A binder for this DUF4288 domain-containing protein faces a mixed surface, where helices, strands and loops place aromatic and aliphatic side chains beside charged and polar groups. The chemical problem is to cover the oily parts without stranding the polar ones, which give up water when buried.

Target: MKFHLRVYGNFHYMDEDEAYNSGQFETYAEALIQAKVIVDRFLDEQWKKGITPVELDLAYTSFGEDPVIVPNEPGEGESFSAWKYASSRVEEVCKMREGSNY

Starting nanobody: QVQLQESGGGSVQPGGSLTLSCAASGYIEGIKSIGWFRQAPGKENEGVAAISMKFGATTYADSVKGRFTISRDNAKDTVYLRMNSLKPEDTAIYYCASNVSDESSPRRYFYWGQGTQVTVSS

Predicted structure:
Amino acid sequence: MKFHLRVYGNFHYMDEDEAYNSGQFETYAEALIQAKVIVDRFLDEQWKKGITPVELDLAYTSFGEDPVIVPNEPGEGESFSAWKYASSRVEEVCKMREGSNY
Amino acid sequence: QVQLQESGGGSVQPGGSLTLSCAASGYIEGIKSIGWFRQAPGKENEGVAAISMKFGATTYADSVKGRFTISRDNAKDTVYLRMNSLKPEDTAIYYCASNVSDESSPRRYFYWGQGTQVTVSS
């Protein structure tokens, strides 16, 4: 396995006592899928009728989890930003839920 | 770098009110949000409230909804936490923290103040 996730609480990013490891993956793409699942799960749980994308993003960055993709061996590579992903994802979540029955 | 300084802590009786201030200085343009967190003796750090510096949107922990209000003063780069209907369980050290992003990097930076004590006791 070449990658794992290290998951931090938001606003607790520097607090290793609150972090945990999640999964082992052979590829970056597999790790990335699971990192997005962690973010999407929080956004779905926090969504409610009338929430704006800005409010949902703030809830994520305040109370959500920050999955970091960590190579098991030292190496250079592109990093995933859960915060950048969430920032774009909140628009999609709010649009999808806008058209659904409650 | 961002520096944060809390003020306004003190002792009050149950049902009382306090307003905390968090003054930010340094690289203020990079601040995405400022939040208040608290730690009571023997307990984990708990998020209380946060405000988006660009948009003014707010969020609150369930335990403080309806009692606490977070706000900001754009002219002074100061964030306030107005605490009403205080209870003994609100006793804690209150910290403000800033979330700073760098558009040229995926890095996330968190800066914390030194904390201010709030004590609610009869």

Every structure here is modelled, and whether a mutation strengthens, weakens or preserves binding is decided by computation, not measurement. Residues are numbered sequentially along each chain, not by an antibody scheme. Mutations are always in the binder, and each mutant is compared with the parent, the best design so far. The starting nanobody has no reliable placement on the target.

Problem: Take A to F at position 50 in CDR2, with N to F at 99, R to T at 108 and F to M at 110 in CDR3. None has established contacts. Would this be a step backward?

Solution: No, the prediction is more like standing still. The mutant is no easier to place, and the parent stays.

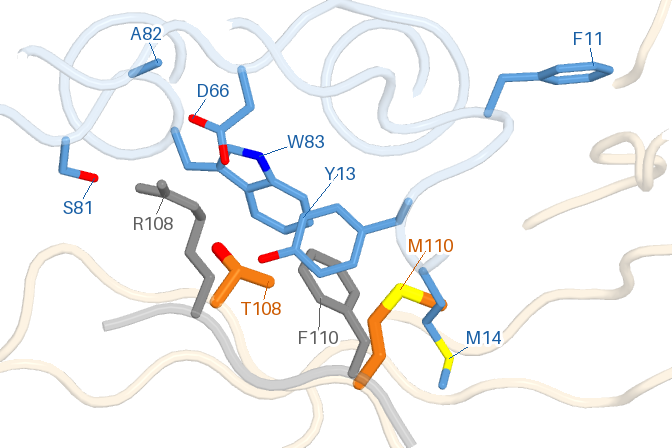
Mutations R to T at 108 and F to M at 110 near target F11, D66 and W83, with old side chains gray, new ones orange and target residues blue. Each close-up shows one of several predicted models, with close polar atoms joined by dashes; the text follows the consensus of the predictions, so the two can differ.

Problem: Would N to T at position 99, V to I at 100, S to R at 104 and P to G at 106, all in the unplaced CDR3, hurt how this binder sticks?

Solution: No, likely no real effect. There is still no dependable pose to interpret.

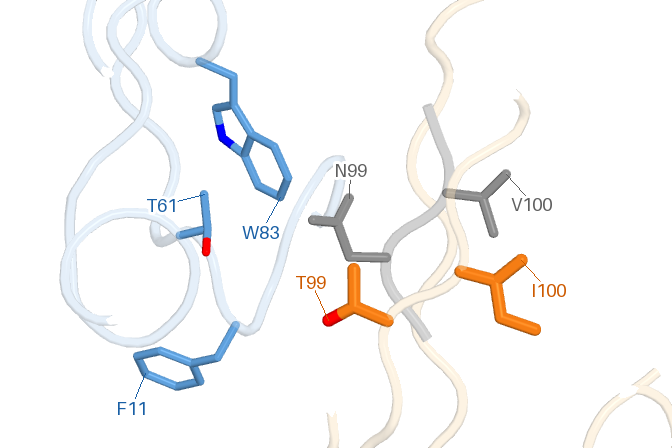
Mutations N to T at 99 and V to I at 100 near target F11, T61 and W83.

Problem: Classify the effect of S to K at position 52, a CDR2 residue with no known partner, as increased, decreased or unchanged binding.

Solution: Decreased, by prediction. With neither design reliably docked, contacts cannot say why.

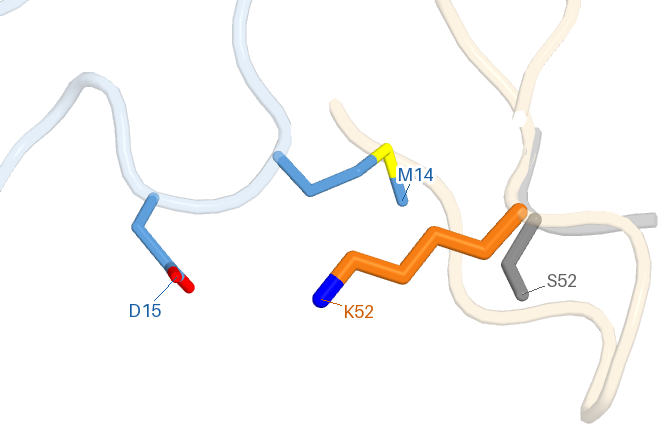
Mutation S to K at 52 near target M14 and D15, with the old binder laid onto the new pose.

Problem: Combine G to S at position 30 in CDR1 with S to L at 101, P to G at 106 and Y to K at 109 in CDR3, none with defined contacts. Is this mutant expected to retain less affinity than the parent?

Solution: No, it is predicted to hold more, and becomes the parent. A credible pose emerges: L101 lies against target W83, and the G106 backbone hydrogen-bonds to target S81. S30 and K109 find no lasting partner. Leucine suits an indole face and glycine frees the backbone, which may explain the gain, though no mutation is isolated.

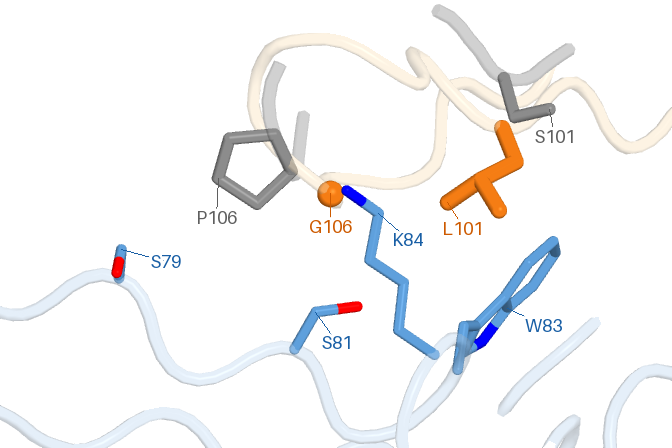
Mutations P to G at 106 and S to L at 101 near target S81, W83 and K84.

Problem: Consider K to Y at position 32, I to Y at 51, A to L at 57 and R to I at 108. K32 forms a salt bridge with target D57, while I51 and A57 graze the helix bearing target L58. R108 pairs with target D66, hydrogen-bonds to the G9 backbone and rests on W83. Is the set deleterious?

Solution: Yes, severely so in the prediction. The pose becomes unreliable. Lost charge pairs or added CDR2 bulk could be responsible.

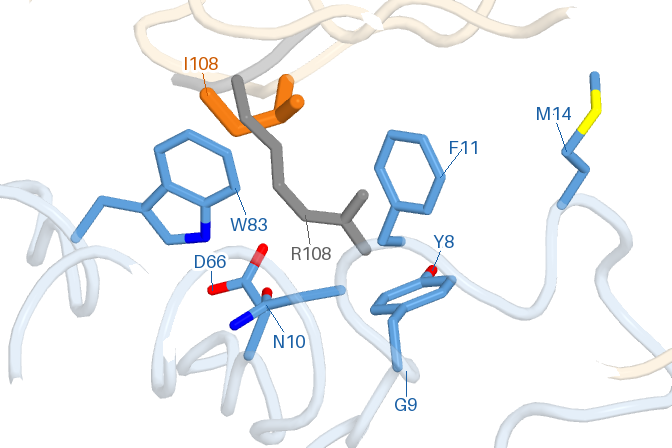
Mutation R to I at 108 near target G9, D66 and W83.

Problem: Would N to L at position 99 with R to L at 108 be a step backward? N99 sits against target F11 and W83, and R108 engages G9, D66 and W83.

Solution: No, predicted binding holds level, and the parent stays. The pose shifts, bringing L99 onto target T61 with L108 on W83, while binder A97 and F110 leave target F11. Different packing may offset the lost polar bonds.

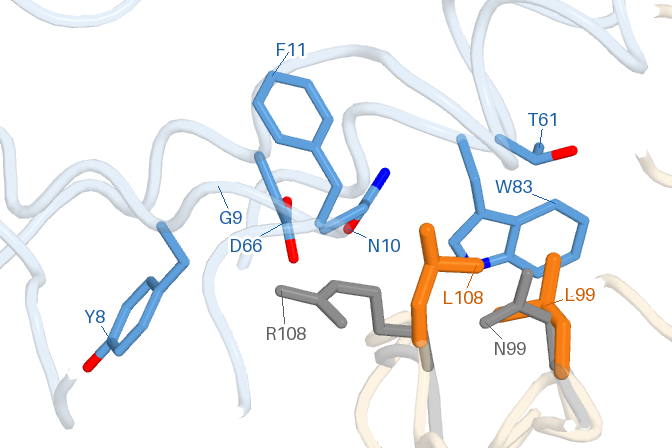
Mutations R to L at 108 and N to L at 99 near target F11, T61, D66 and W83.

Problem: Would S to E at position 33 with R to G at 108 hurt? S33, in CDR1, brushes target F11, L58 and T61, and R108 holds its D66 salt bridge.

Solution: Yes, it is predicted to hurt, and the pose turns uncertain. A carboxylate beside oily groups and the missing arginine are both plausible causes.

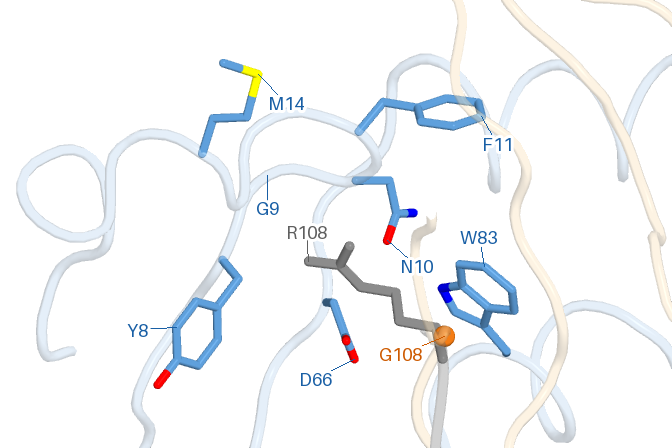
Mutation R to G at 108 near target G9, D66 and W83.

Problem: Classify the effect of A to E at position 50 with A to V at 57. A50 nestles against target L58, and A57 skims V54, E55 and L58.

Solution: Predicted binding is sharply decreased, with no trustworthy pose. Glutamate may bury charge against the leucine, or valine may crowd the helix.

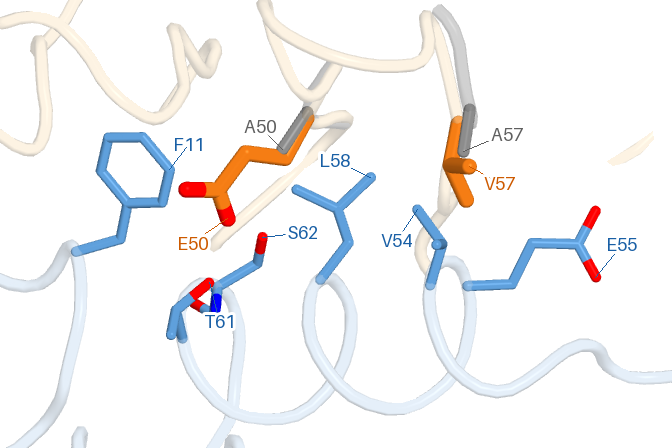
Mutations A to E at 50 and A to V at 57 near target V54, E55 and L58, with the mutant laid onto the parent's pose.

Problem: S105 in CDR3 has no stable partner. With S to T at position 105, is less affinity expected?

Solution: No, modelled affinity is about the same, and the parent stays. T105 only grazes target S79, so its methyl probably adds little, although binder N45 now meets target H12.

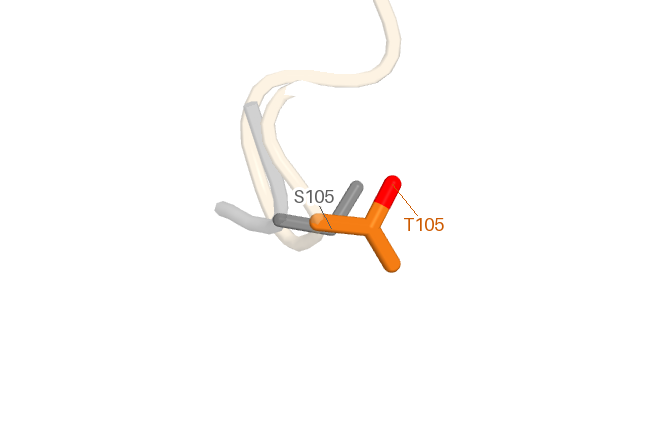
Mutation S to T at 105, with no target residue close enough to draw.

Problem: Is S to D at position 52, where serine touches target L58, deleterious?

Solution: No, it is predicted to be advantageous, and this mutant becomes the parent. D52 touches the same leucine, so the contacts leave the gain unexplained.

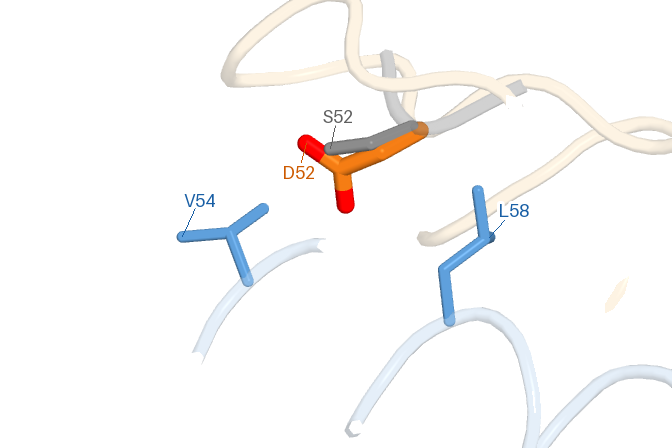
Mutation S to D at 52 near target V54 and L58.

Problem: Would F to R at position 55 with N to L at 99 be a step backward? F55, in CDR2, covers target V54, and N99 lies on F11 and W83.

Solution: Yes, predicted binding worsens. Both new residues keep those partners, but binder L101, E103 and G106 lose their hold on target W83, K84 and S81, respectively. That loosening of CDR3 may be the cost, and either mutation could cause it.

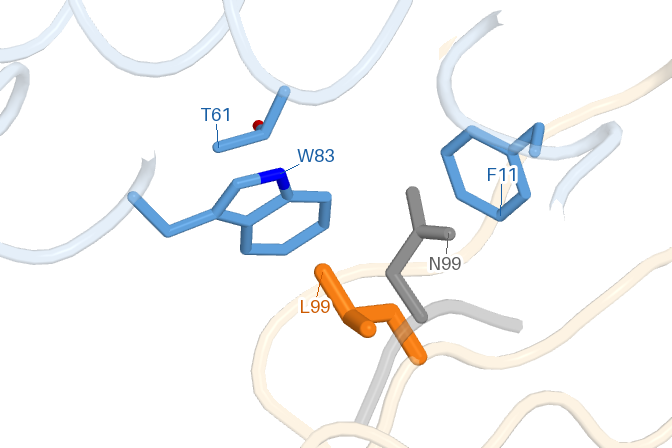
Mutation N to L at 99 near target F11, T61 and W83.

Problem: Would K to N at position 32 hurt, where lysine pairs with target D57 and lies along W83?

Solution: Yes, the model expects weaker binding. N32 holds neither partner, and binder E103 loses its backbone hydrogen bond to target K84. Asparagine is probably too short to stand in for lysine.

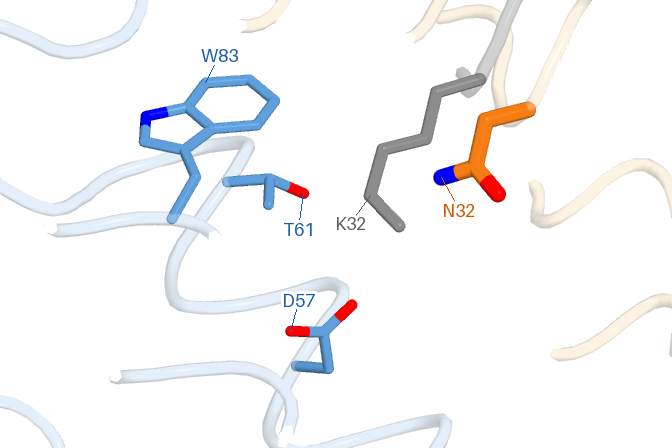
Mutation K to N at 32 near target D57, T61 and W83.

Problem: Classify the effect of S to T at position 105 in the present parent, where serine again lacks a partner.

Solution: Essentially unchanged, by prediction, so it is not kept. T105 stays clear of the target, which likely explains the indifference, though binder W112 picks up target M14.

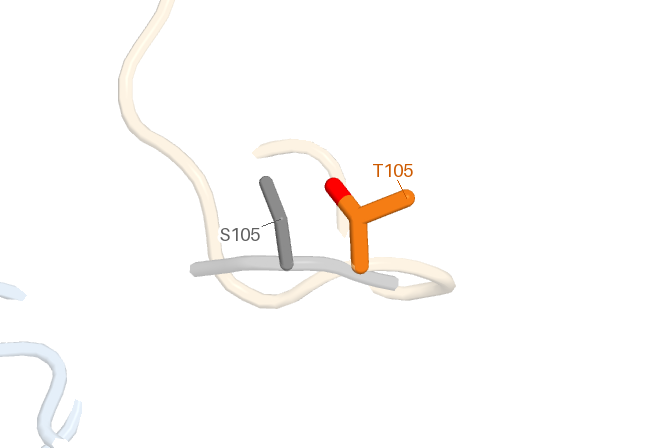
Mutation S to T at 105, with no target residue near enough to show.

Problem: G35 in CDR1 just reaches target F11. Is G to L at position 35 expected to leave less affinity?

Solution: No, about the same is predicted, and the parent stays. L35 meets target S62 and binder N45 meets F11, but the bond from binder E103 to target K84 disappears. Gains and losses may cancel.

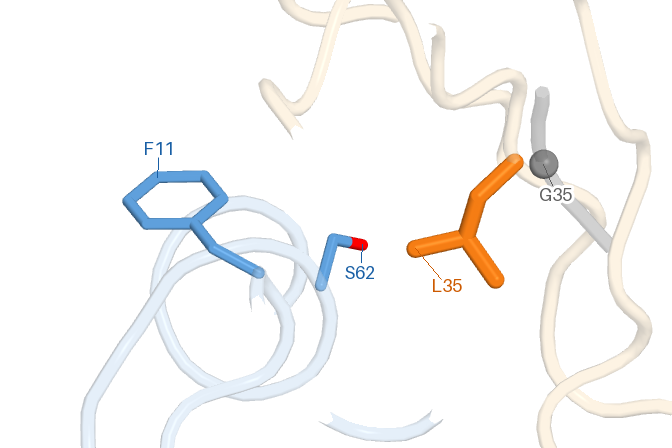
Mutation G to L at 35 near target F11 and S62.

Problem: Is N to T at position 99 with V to I at 100 deleterious? N99 contacts target F11 and W83, while V100 has no regular contact.

Solution: No, the pair is advantageous in the model and passes into the parent. T99 only brushes target T61 and I100 touches nothing consistently, so contacts do not explain it. The two branched residues might help shape CDR3.

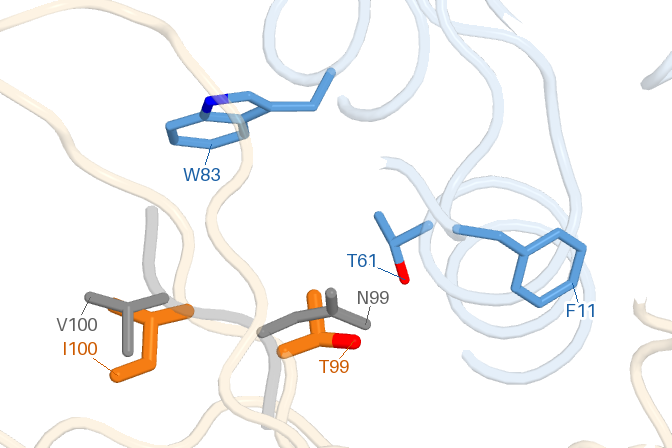
Mutations N to T at 99 and V to I at 100 beside target F11, T61 and W83.

Problem: R108 now hydrogen-bonds to the backbone of target Y60, T61 and G64. Would R to S at position 108 be a step backward?

Solution: Yes, predicted binding worsens greatly. S108 touches target W83 but makes none of those bonds, and binder L101 and E103 let go of W83 and K84. Arginine's long reach and several donors apparently anchor this parent's loop, although an earlier parent tolerated leucine here in a shifted pose.

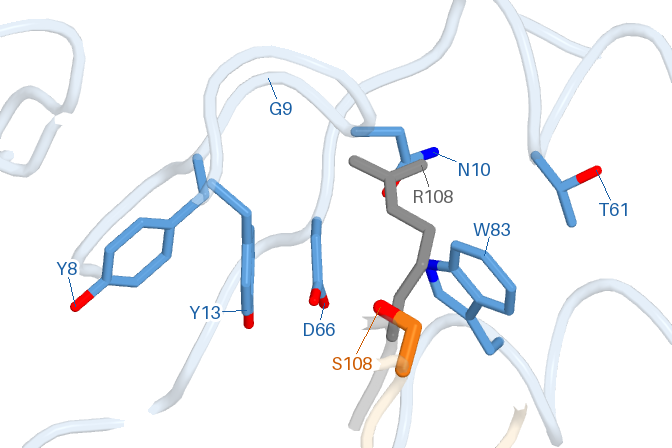
Mutation R to S at 108 near target T61, D66 and W83.

Problem: Would D to S at position 52 with F to Y at 55 hurt? D52 rests on target L58, and F55 on V54.

Solution: No, it should actually help, the model says, and this becomes the parent. Both contacts persist, binder T59 gains target A59, and binder K32 loses its salt bridge to target D57. Since aspartate earlier beat serine, tyrosine may be the contributor, keeping a ring on the valine while adding a water-friendly hydroxyl, but it is never tested alone.

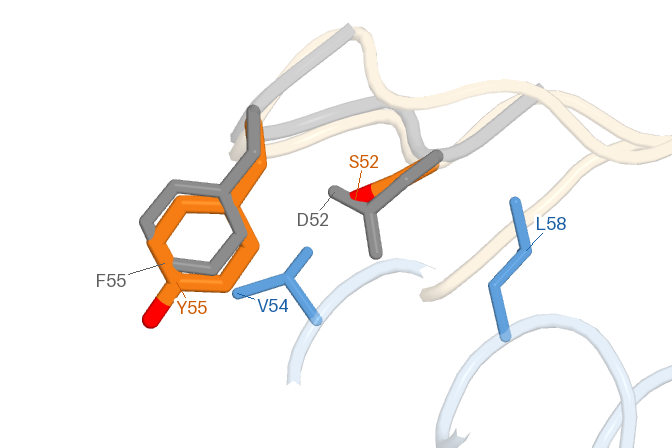
Mutations D to S at 52 and F to Y at 55 near target V54 and L58.

Problem: Classify the effect of I to L at position 100 with R to L at 108. I100 grazes target W83, while R108 lies on that ring and bonds to the T61 and G64 backbone.

Solution: Steeply decreased, in the prediction. L100 has no firm contact, and L108 packs against target N10, T61 and W83 without hydrogen bonds. Binder K32 regains target D57 and F110 meets Y13, but binder F37 and T59 lose N10 and A59. Packing seems a poor substitute for arginine's bonds in this parent, though L100 may share the blame.

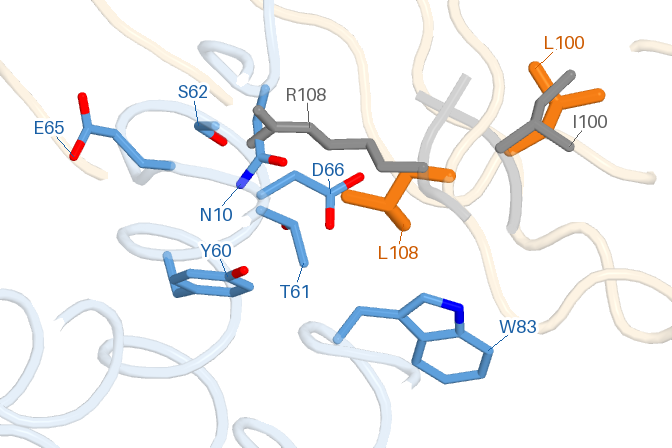
Mutations R to L at 108 and I to L at 100 near target N10, T61 and W83.

The best design overall is the parent that gains Y55. It carries S30, Y55, T99, I100, L101, G106 and K109, with serine restored at 52. It has a confidently modelled interface and is predicted to bind far better than the start.

Final nanobody: QVQLQESGGGSVQPGGSLTLSCAASGYIESIKSIGWFRQAPGKENEGVAAISMKYGATTYADSVKGRFTISRDNAKDTVYLRMNSLKPEDTAIYYCASTILDESSGRRKFYWGQGTQVTVSS

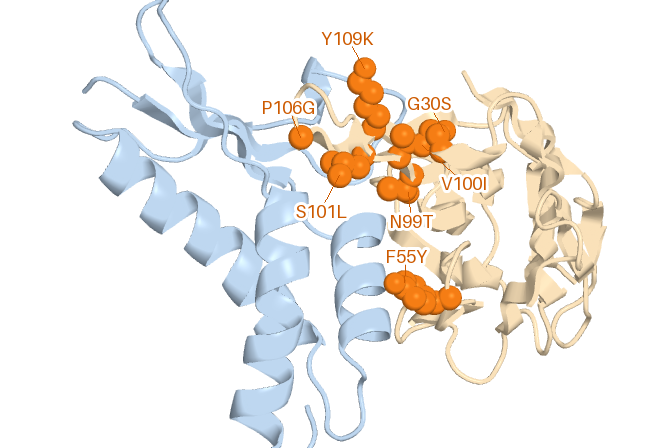
The whole final complex, with the target pale blue, the binder pale orange and side chains that differ from the start as orange spheres.

The predictions favor a binder that surrounds target W83, here with K32, T99, L101 and R108. Position 108 best keeps arginine, whose donors reach the backbone of target T61 and G64. Position 32 favors long lysine over asparagine, even though its salt bridge is dispensable. Nearby, acidic E103 pairs with target K84, and the G106 backbone bonds to target S81.

Against the helix bearing target V54 and L58, the predictions favor an aromatic ring at 55 and compact residues at 50, 52 and 59. The framework completes the interface: F37 lies on target N10 and F63, N45 bonds to the N10 backbone, and W112 covers F11, H12 and Y13. Binder K65 remains near the like charge of target K48, with an untested effect.

The predictions argue against shortening 32 or 108 and against loosening CDR3 from W83 and K84. Less certainly, since those mutations come in groups, they disfavor added charge at 33, 50 or 55 and added bulk at 51 or 57.